User: The target is a CARD domain-containing protein from Percomorphaceae.

Target sequence: MLSFVRTQFISRVSEPVLRKLLDKLLERGVITDDEMDLAGTASRADKARAVIDTVRRKGSEASSALISALCEEDRCLSTELNLTPQRT

Starting antibody Fv, numbered sequentially along each chain: VH: EVQLVESGGGLVQPGGSLRLSCAASGYTITSYNMNWVRQAPGKGLEWVGMILRYRGTTRYNQKFKDRFTISVDKSKNTLYLQMNSLRAEDTAVYYCARLRNEFMNIGLDYWGQGTLVTVSS VL: DIQMTQSPSSLSASVGDRVTITCRASKTINKFLAWYQQKPGKAPKLLIYSASTLQSGVPSRFSGSGSGTDFTLTISSLQPEDFATYYCQQNFETPYTFGQGTKVEIK

This is the structural model for those sequences.
């Protein structure tokens, strides 16, 4: 699901939105403390890569969690990427 | 064996302050997100706030934000709730609870027995 | 804040009955829902997390289902020790809000 939008997510997601996404992913148990620290020191584009690739590597539930968080924090971008929260 | 024991409750006048303690045993308190939950007499449960294991970041129910402060002393393995400017409506049993947060499996898996705070003249 | 609405507020049932309690979230919370049991004078006890996963040590007669906004706790065969108040709680976003509770009385 996220594989189709990877390039556009990385190019278009803003730094403030990425920070909010990281907070939600951490609090929802999607990413570990170490993953949060590693992403937090990266540039905007590398932070976006870390977020989407880490989540994709962890499977479909983790990917759905990122989509949910993005829909919450940047509805315009989630709409433009044709992303909607998945039911599981 | 994981145990949480609250203390520091009691009678306090409106406008007063009180610090609650939650002593943890059987695990390291900074390895989990620790929470305060309260229950007014005859009422339901209300989440007060938490302190995250990640850098000690705090989150509060906004109705308490400027009056209540959550902190941890790792050396004493103890969670604290500092309550200021107390009001009658803050009368409740206060519980500390440990948040399980593992691969999106989230729930308050261990609770203390609670400590009663009574705010009255 | 996400509001959690439980139904019913109370119920009475006989030993052996199938009991169903529902919980509705004011917005989608995926599977970030927990169920707790609280007996009079005691702290709550975690029964179910992630909507449907049973906490260790909880009898298998308890089960949970649902995703999104509508969730159900089921007790397949009510026992005398199940007299308690049951709460759902969302842990999708802070503040982690509870439902108002459902009191289960044994006839």
């Amino acid at each position: 699901m996220l594989s189709f939008v990877r390039t556009q997510f990385i190019s278009r997601v803003s730094e403030p939105v990425l920070r909010k996404l990281l907070d939600k992913l951490l609090e929802r148990g999607v990413i570990t403390d170490d993953e949060m620290d590693l992403a937090g020191t990266a540039s905007r584009a590398d932070k976006a890569r870390a977020v989407i690739d880490t989540v994709r590597r962890k499977g479909s539930e983790a990917s759905s969690a990122l989509i949910s968080a993005l829909c919450e924090e940047d509805r315009c971008l989630s709409t433009e990427l044709n992303l909607t929260p998945q039911r599981t | 064996e994981v145990q949480l024991v609250e203390s520091g409750g009691g009678l306090v006048q409106p406008g007063g302050s009180l610090r609650l303690s939650c002593a943890a045993s059987g695990y390291t308190i900074t390895s989990y997100n620790m929470n305060w939950v309260r229950q007014a007499p005859g009422k339901g449960l209300e989440w007060v706030g938490m302190i995250l294991r990640y850098r000690g970041t705090t989150r509060y129910n906004q109705k308490f934000k400027d009056r209540f402060t959550i902190s941890v002393d790792k050396s004493k393995n103890t969670l604290y709730l500092q309550m200021n400017s107390l009001r009658a409506e803050d009368t409740a049993v206060y519980y500390c609870a440990r948040l399980r947060n593992e691969f999106m499996n989230i729930g308050l898996d261990y609770w203390g027995q609670g400590t009663l705070v009574t705010v009255s003249s | 804040d996400i509001q959690m609405t439980q139904s019913p507020s109370s119920l009475s049932a006989s030993v052996g009955d199938r009991v169903t309690i529902t919980c509705r979230a004011s917005k989608t919370i995926n599977k970030f829902l927990a169920w707790y049991q609280q007996k009079p004078g005691k702290a709550p006890k975690l029964l179910i997390y992630s909507a449907s996963t049973l906490q260790s040590g909880v009898p298998s007669r308890f089960s949970g289902s649902g995703s999104g906004t509508d969730f159900t706790l089921t007790i397949s065969s009510l026992q005398p020790e199940d007299f308690a108040t049951y709460y759902c709680q969302q842990n999708f976003e802070t503040p982690y809000t509870f439902g108002q509770g459902t009191k289960v009385e044994i006839k």

Expert: All structures and binding effects here come from computation, not measurement.

User: The first round is heavy-chain F103->G, in CDR-H3, where the phenylalanine only grazes target G29. Would it hurt the binder's grip?

Expert: Yes, predicted binding is far weaker, with no reliable pose. So slight a contact doesn't explain this, though glycine may make the loop too flexible.

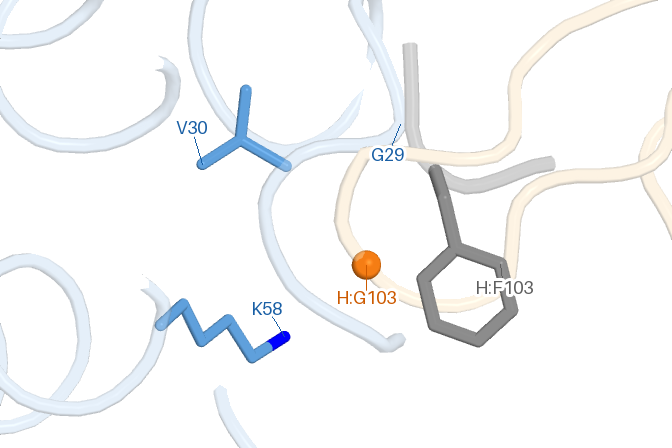
Heavy-chain F103->G near target G29, V30 and K58, with the old side chain gray, the new one orange and target residues blue. Throughout, dashed lines are the polar contacts of just the one model drawn; some don't hold up in repeat predictions, and the text doesn't count them.

User: Heavy-chain L52, in CDR-H2, rests against target E27. Is binding gained or reduced with L52->N?

Expert: Sharply reduced, in the prediction, and the complex is uncertain. Polar asparagine probably cannot reproduce leucine's packing.

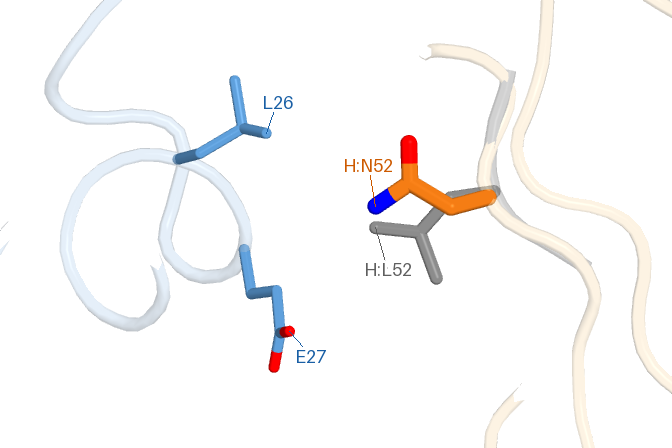
Heavy-chain L52->N overlaid on the earlier pose, with target L26 and E27.

User: Heavy-chain I106, in CDR-H3, lies against target R28. Will the target be bound less tightly after I106->R?

Expert: Yes, much less tightly, the model suggests, and no clear placement emerges. The mutation likely puts one positive charge beside another.

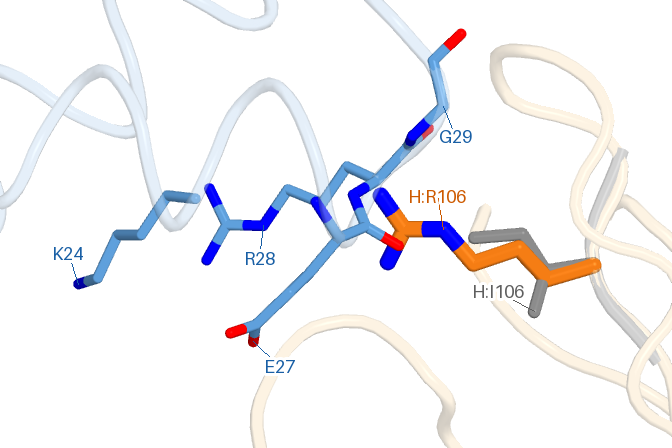
Heavy-chain I106->R overlaid on the earlier pose, with target K24, E27, R28 and G29.

User: Does heavy-chain L52->S, replacing the leucine against target E27, give the target a stronger partner?

Expert: No, a far weaker one is predicted, without a dependable pose. Serine is probably too short to fill leucine's space.

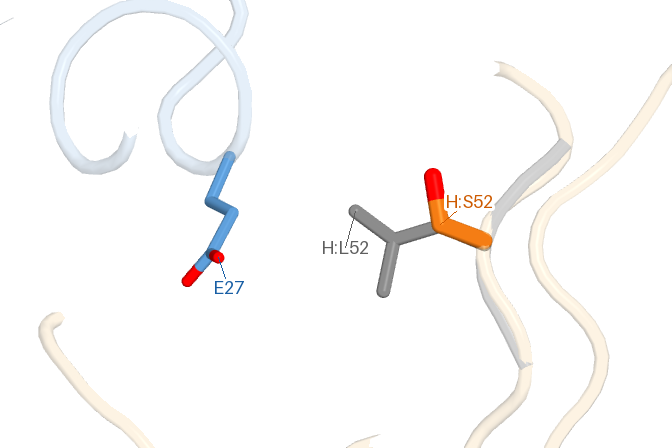
Heavy-chain L52->S overlaid on the earlier pose, with target E27.

User: Evaluate heavy-chain L52->I, at that same contact with target E27, against the working design.

Expert: It probably underperforms by a wide margin, and its docking is unresolved. Isoleucine is just as hydrophobic but branches nearer the backbone, so leucine's shape seems to matter.

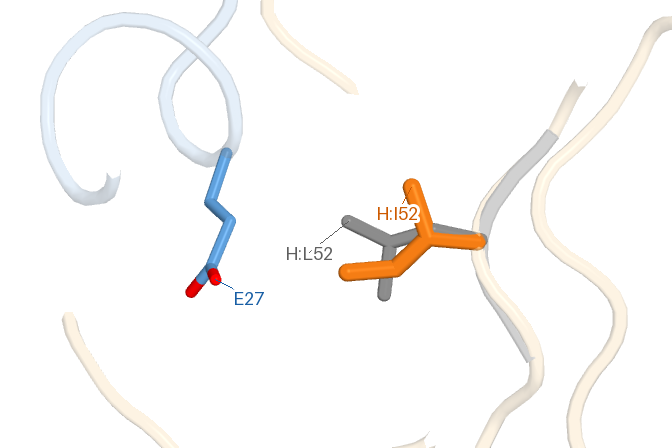
Heavy-chain L52->I overlaid on the earlier pose, with target E27.

User: Light-chain F32, in CDR-L1, presses against target R28. Would F32->A hurt the grip?

Expert: Yes, it is expected to weaken binding greatly, leaving no trustworthy pose. An aromatic ring offers arginine a broad surface that alanine's methyl presumably cannot replace.

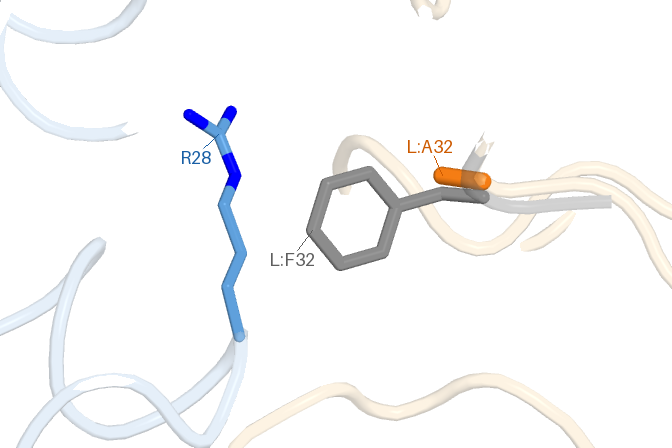
Light-chain F32->A overlaid on the earlier pose, with target R28.

User: Is binding gained or reduced with heavy-chain F103->L, where the ring brushes target G29?

Expert: Computed binding is heavily reduced, and the arrangement is uncertain. Hydrophobicity alone appears insufficient; the ring's size or flatness may be needed.

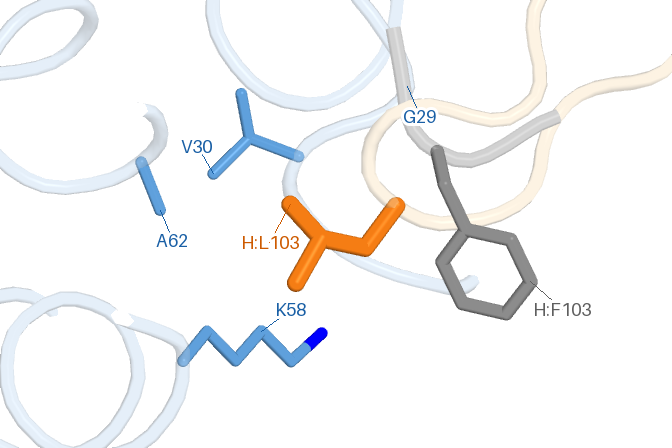
Heavy-chain F103->L, with target G29, V30, K58 and A62.

User: Heavy-chain Y54, in CDR-H2, contacts target L26, D33, M36 and D37, and hydrogen-bonds to D37. Will the target be bound less tightly after Y54->Q?

Expert: Yes, far less tightly in the model, which finds no convincing complex. Glutamine can hydrogen-bond, but likely cannot cover this patch as a ring does.

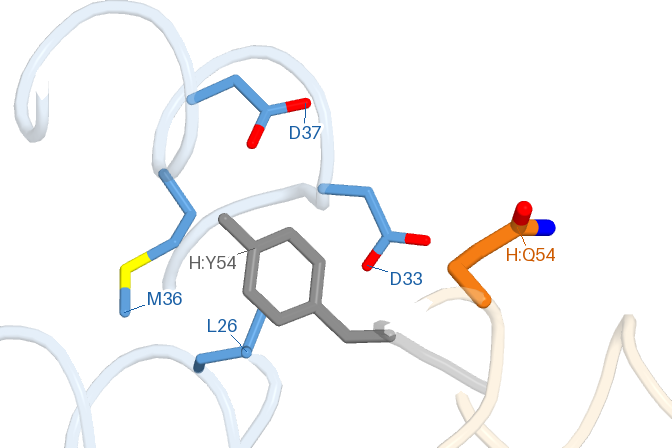
Heavy-chain Y54->Q overlaid on the earlier pose, with target L26, D33, M36 and D37.

User: Light-chain F92, in CDR-L3, sits against target R28 and E72, and its backbone hydrogen-bonds to R28. Does F92->E make a stronger partner?

Expert: No, a much weaker one is predicted, with no settled pose. Glutamate might pair with R28, but it gives up the ring and probably repels E72.

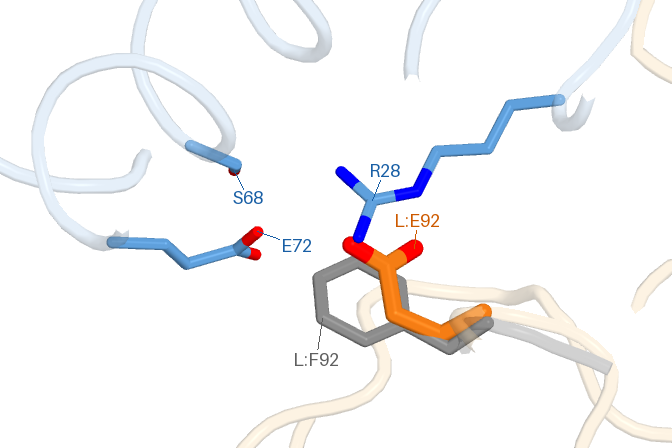
Light-chain F92->E overlaid on the earlier pose, with target R28, S68 and E72.

User: Heavy-chain R53, in CDR-H2, forms a salt bridge with target D33. Evaluate R53->H.

Expert: It probably falls far below the working design, and cannot be placed reliably. Histidine is shorter and mostly neutral, so the salt bridge is likely lost.

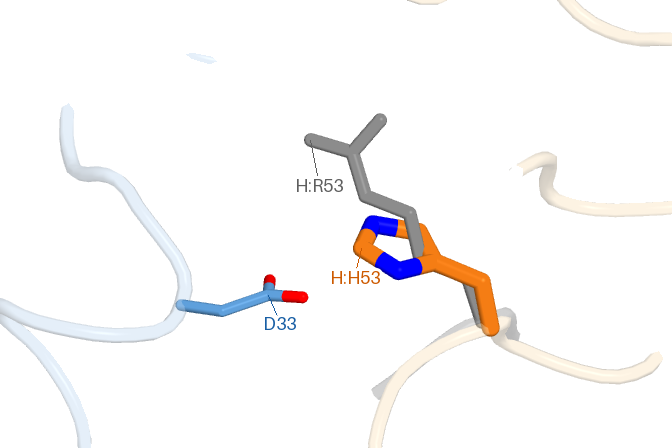
Heavy-chain R53->H overlaid on the earlier pose, with target D33.

User: Would heavy-chain Y54->H hurt the grip, given tyrosine's contacts with target L26, D33, M36 and D37?

Expert: Yes, modelled binding drops steeply, and the pose is doubtful. The smaller ring may be unable to fill the patch and reach D37 at once.

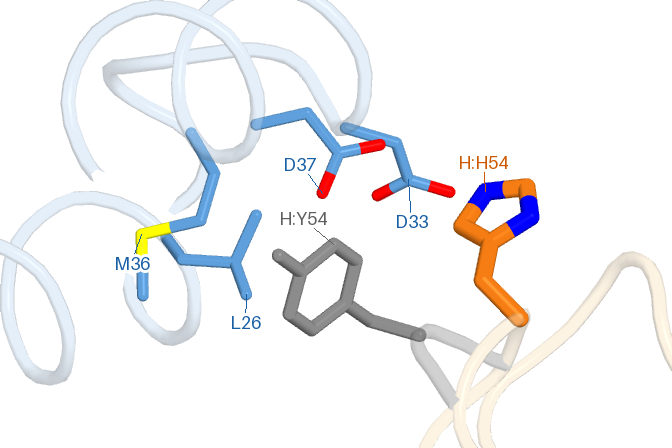
Heavy-chain Y54->H overlaid on the earlier pose, with target L26, D33, M36 and D37.

User: Heavy-chain Y54->F removes just the hydroxyl from the residue that hydrogen-bonds to target D37. Is binding gained or reduced?

Expert: Greatly reduced, by prediction, with no credible pose. Together with glutamine and histidine, this suggests the site needs both tyrosine's ring and its hydroxyl.

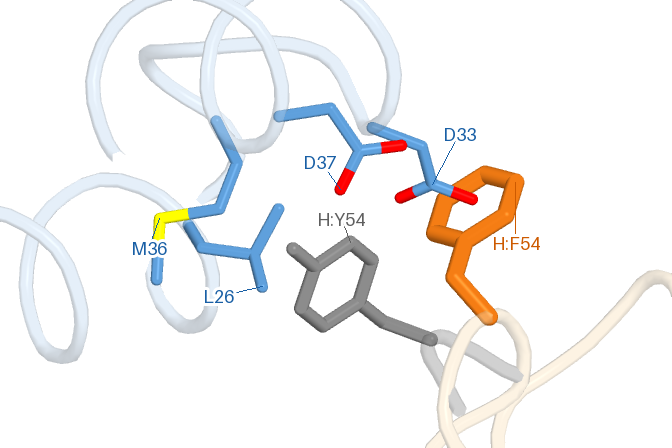
Heavy-chain Y54->F overlaid on the earlier pose, with target L26, D33, M36 and D37.

User: Heavy-chain N101, in CDR-H3, hydrogen-bonds to the backbone of target E27 and G29. Will the target be bound less tightly after N101->S?

Expert: Yes, a much looser hold is expected, and the complex is poorly defined. The smaller serine may leave this spot underfilled.

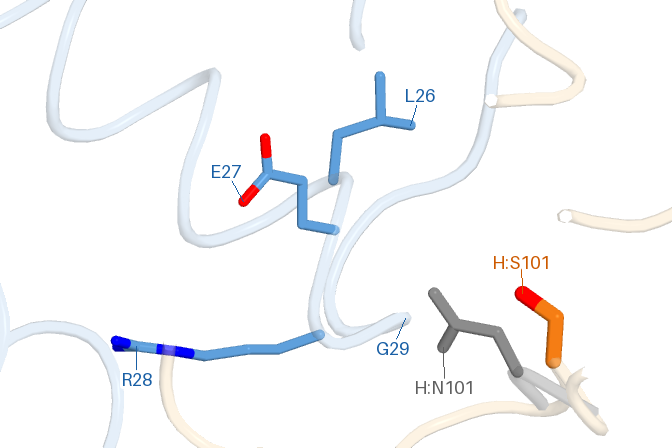
Heavy-chain N101->S, with target L26, E27, R28 and G29.

User: Light-chain N30, in CDR-L1, hydrogen-bonds to target S68. Does N30->L give the target a stronger partner?

Expert: Yes, a stronger one is predicted, and it becomes the working design. Leucine trades the hydrogen bond for packing against target S64 and A65, while heavy-chain L52 loses contact with target E27. Those small helix residues probably leave room for a hydrophobic side chain, which may be worth more than a hydrogen bond that competes with water.

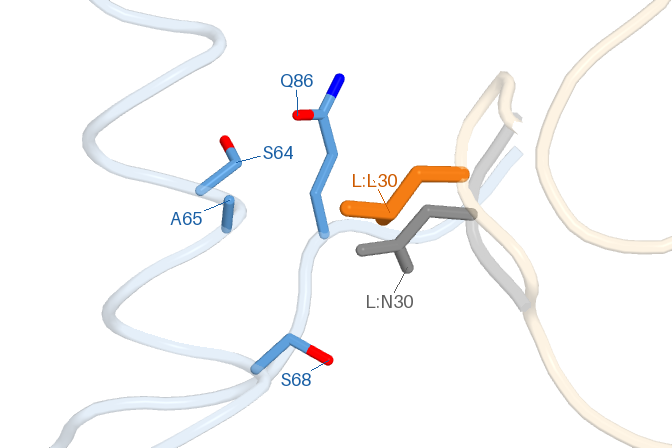
Light-chain N30->L, with target S64, A65, S68 and Q86.

User: With light-chain L30 in place, evaluate heavy-chain Y54->H again. The tyrosine still meets target L26, D33, M36 and D37.

Expert: It probably trails the working design by far, again without a reliable pose. The light-chain gain apparently cannot offset losing tyrosine's packing and reach.

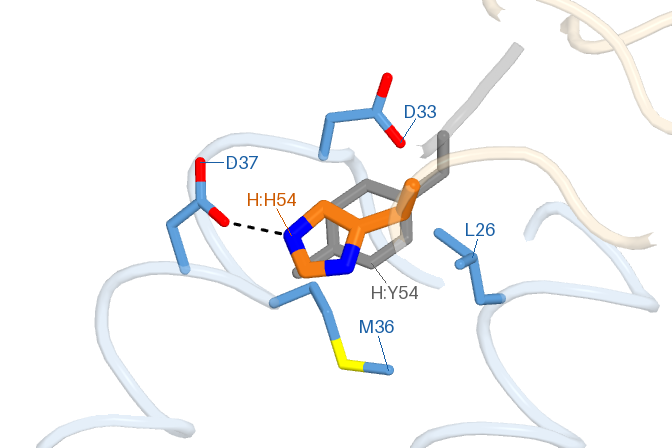
Heavy-chain Y54->H, with target L26, D33, M36 and D37.

User: Heavy-chain F103 now leans on target K58. Would F103->V hurt the grip?

Expert: Yes, computed binding is much weaker, with no clear docking. All three smaller replacements fare badly, suggesting that the ring supports the loop, reaches the target, or both.

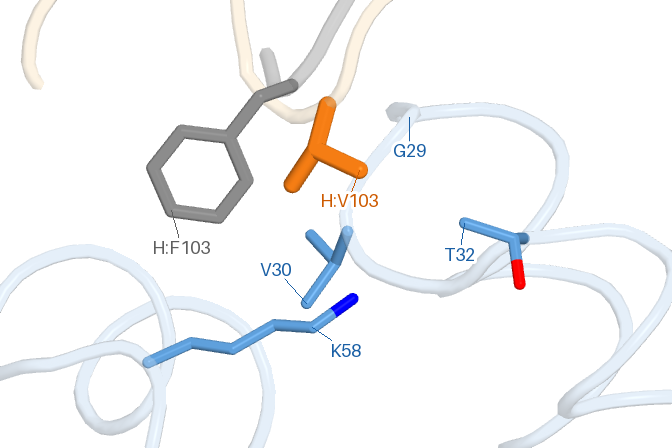
Heavy-chain F103->V, with target G29, V30, T32 and K58.

User: Light-chain F92 now touches target R28 and S68, keeping its backbone hydrogen bond to R28. Is binding gained or reduced with F92->Y?

Expert: Gained, according to the prediction, so Y92 joins L30 in the working design. Tyrosine keeps the backbone bond, lies against target R28 and E72, and adds hydrogen bonds to R28, S68 and E72. Elsewhere, heavy-chain L52 regains target E27, and light-chain K31 loses a salt bridge it had formed with target E61. Unlike glutamate, tyrosine offers polar bonding while keeping the ring and adding no charge, which likely explains the gain.

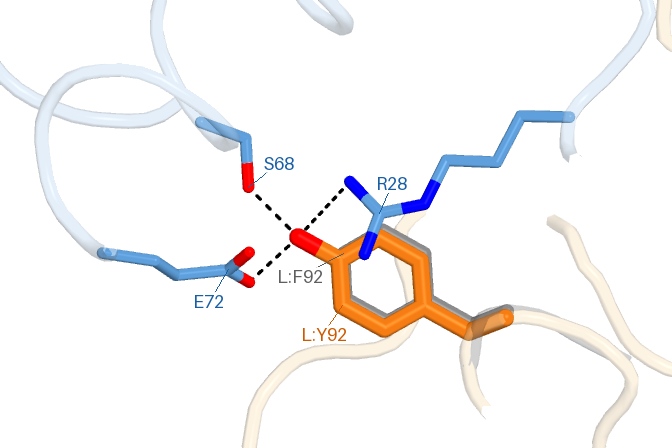
Light-chain F92->Y, with target R28, S68 and E72.

User: Will the target be bound less tightly after heavy-chain N101->I, replacing the asparagine that bonds to the backbone of target E27 and G29?

Expert: No, more tightly in the model, and the mutation is kept. Isoleucine only skims E27 and G29, but nearby heavy-chain F103 gains packing against target V30. Asparagine's hydrogen bonds therefore look dispensable. Given serine's poor showing, bulk that positions the loop may matter more, though the two were tried in different backgrounds and the direct contacts don't explain the gain.

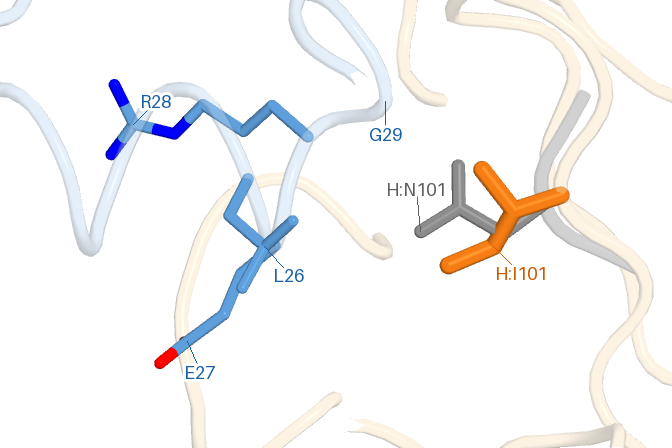
Heavy-chain N101->I, with target L26, E27, R28 and G29.

User: Which design is best overall?

Expert: The one combining light-chain N30->L and F92->Y with heavy-chain N101->I. Its predicted binding is far better than the starting design's, and its interface is modelled with confidence.

Its sequence is: VH: EVQLVESGGGLVQPGGSLRLSCAASGYTITSYNMNWVRQAPGKGLEWVGMILRYRGTTRYNQKFKDRFTISVDKSKNTLYLQMNSLRAEDTAVYYCARLRIEFMNIGLDYWGQGTLVTVSS VL: DIQMTQSPSSLSASVGDRVTITCRASKTILKFLAWYQQKPGKAPKLLIYSASTLQSGVPSRFSGSGSGTDFTLTISSLQPEDFATYYCQQNYETPYTFGQGTKVEIK

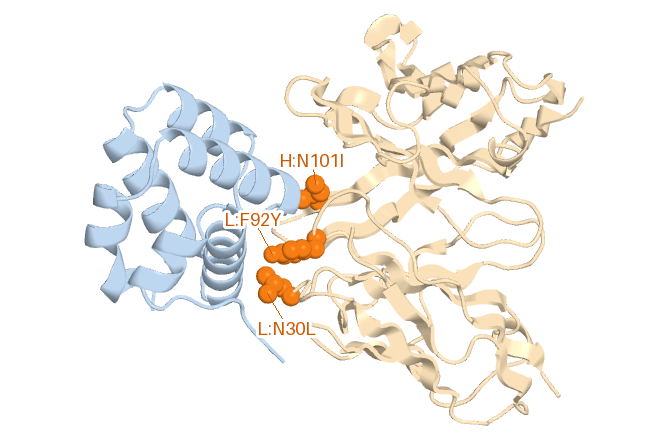
The final complex, with the target pale blue, the binder pale orange and side chains that differ from the start as orange spheres.

User: What does this target want from a binder?

Expert: The predictions favor surrounding target R28 with uncharged, bulky side chains: heavy-chain I106 and light-chain F32 and Y92, whose hydroxyl also suits target E72. Light-chain position 30 prefers leucine to asparagine beside target A65.

In CDR-H2, they favor heavy-chain R53 pairing with target D33, Y54 covering target L26, D33, M36 and D37, and leucine at 52 against target E27. In CDR-H3, they favor isoleucine at heavy-chain 101 and phenylalanine at 103, which ends up against target V30, K58 and A62.

Other contacts are untested by mutation. Heavy-chain M104 bonds backbone to backbone with target G29 and touches V30, E61 and A62. Heavy-chain R59 and light-chain K27 form salt bridges with target E27 and E72, respectively, while light-chain E93 remains near the like-charged E72.

The predictions argue against putting arginine at heavy-chain 106 or glutamate at light-chain 92, shrinking the aromatic side chains, or using serine at heavy-chain 101. Even close substitutes, such as heavy-chain L52->I and Y54->F, are expected to cost much of the binding.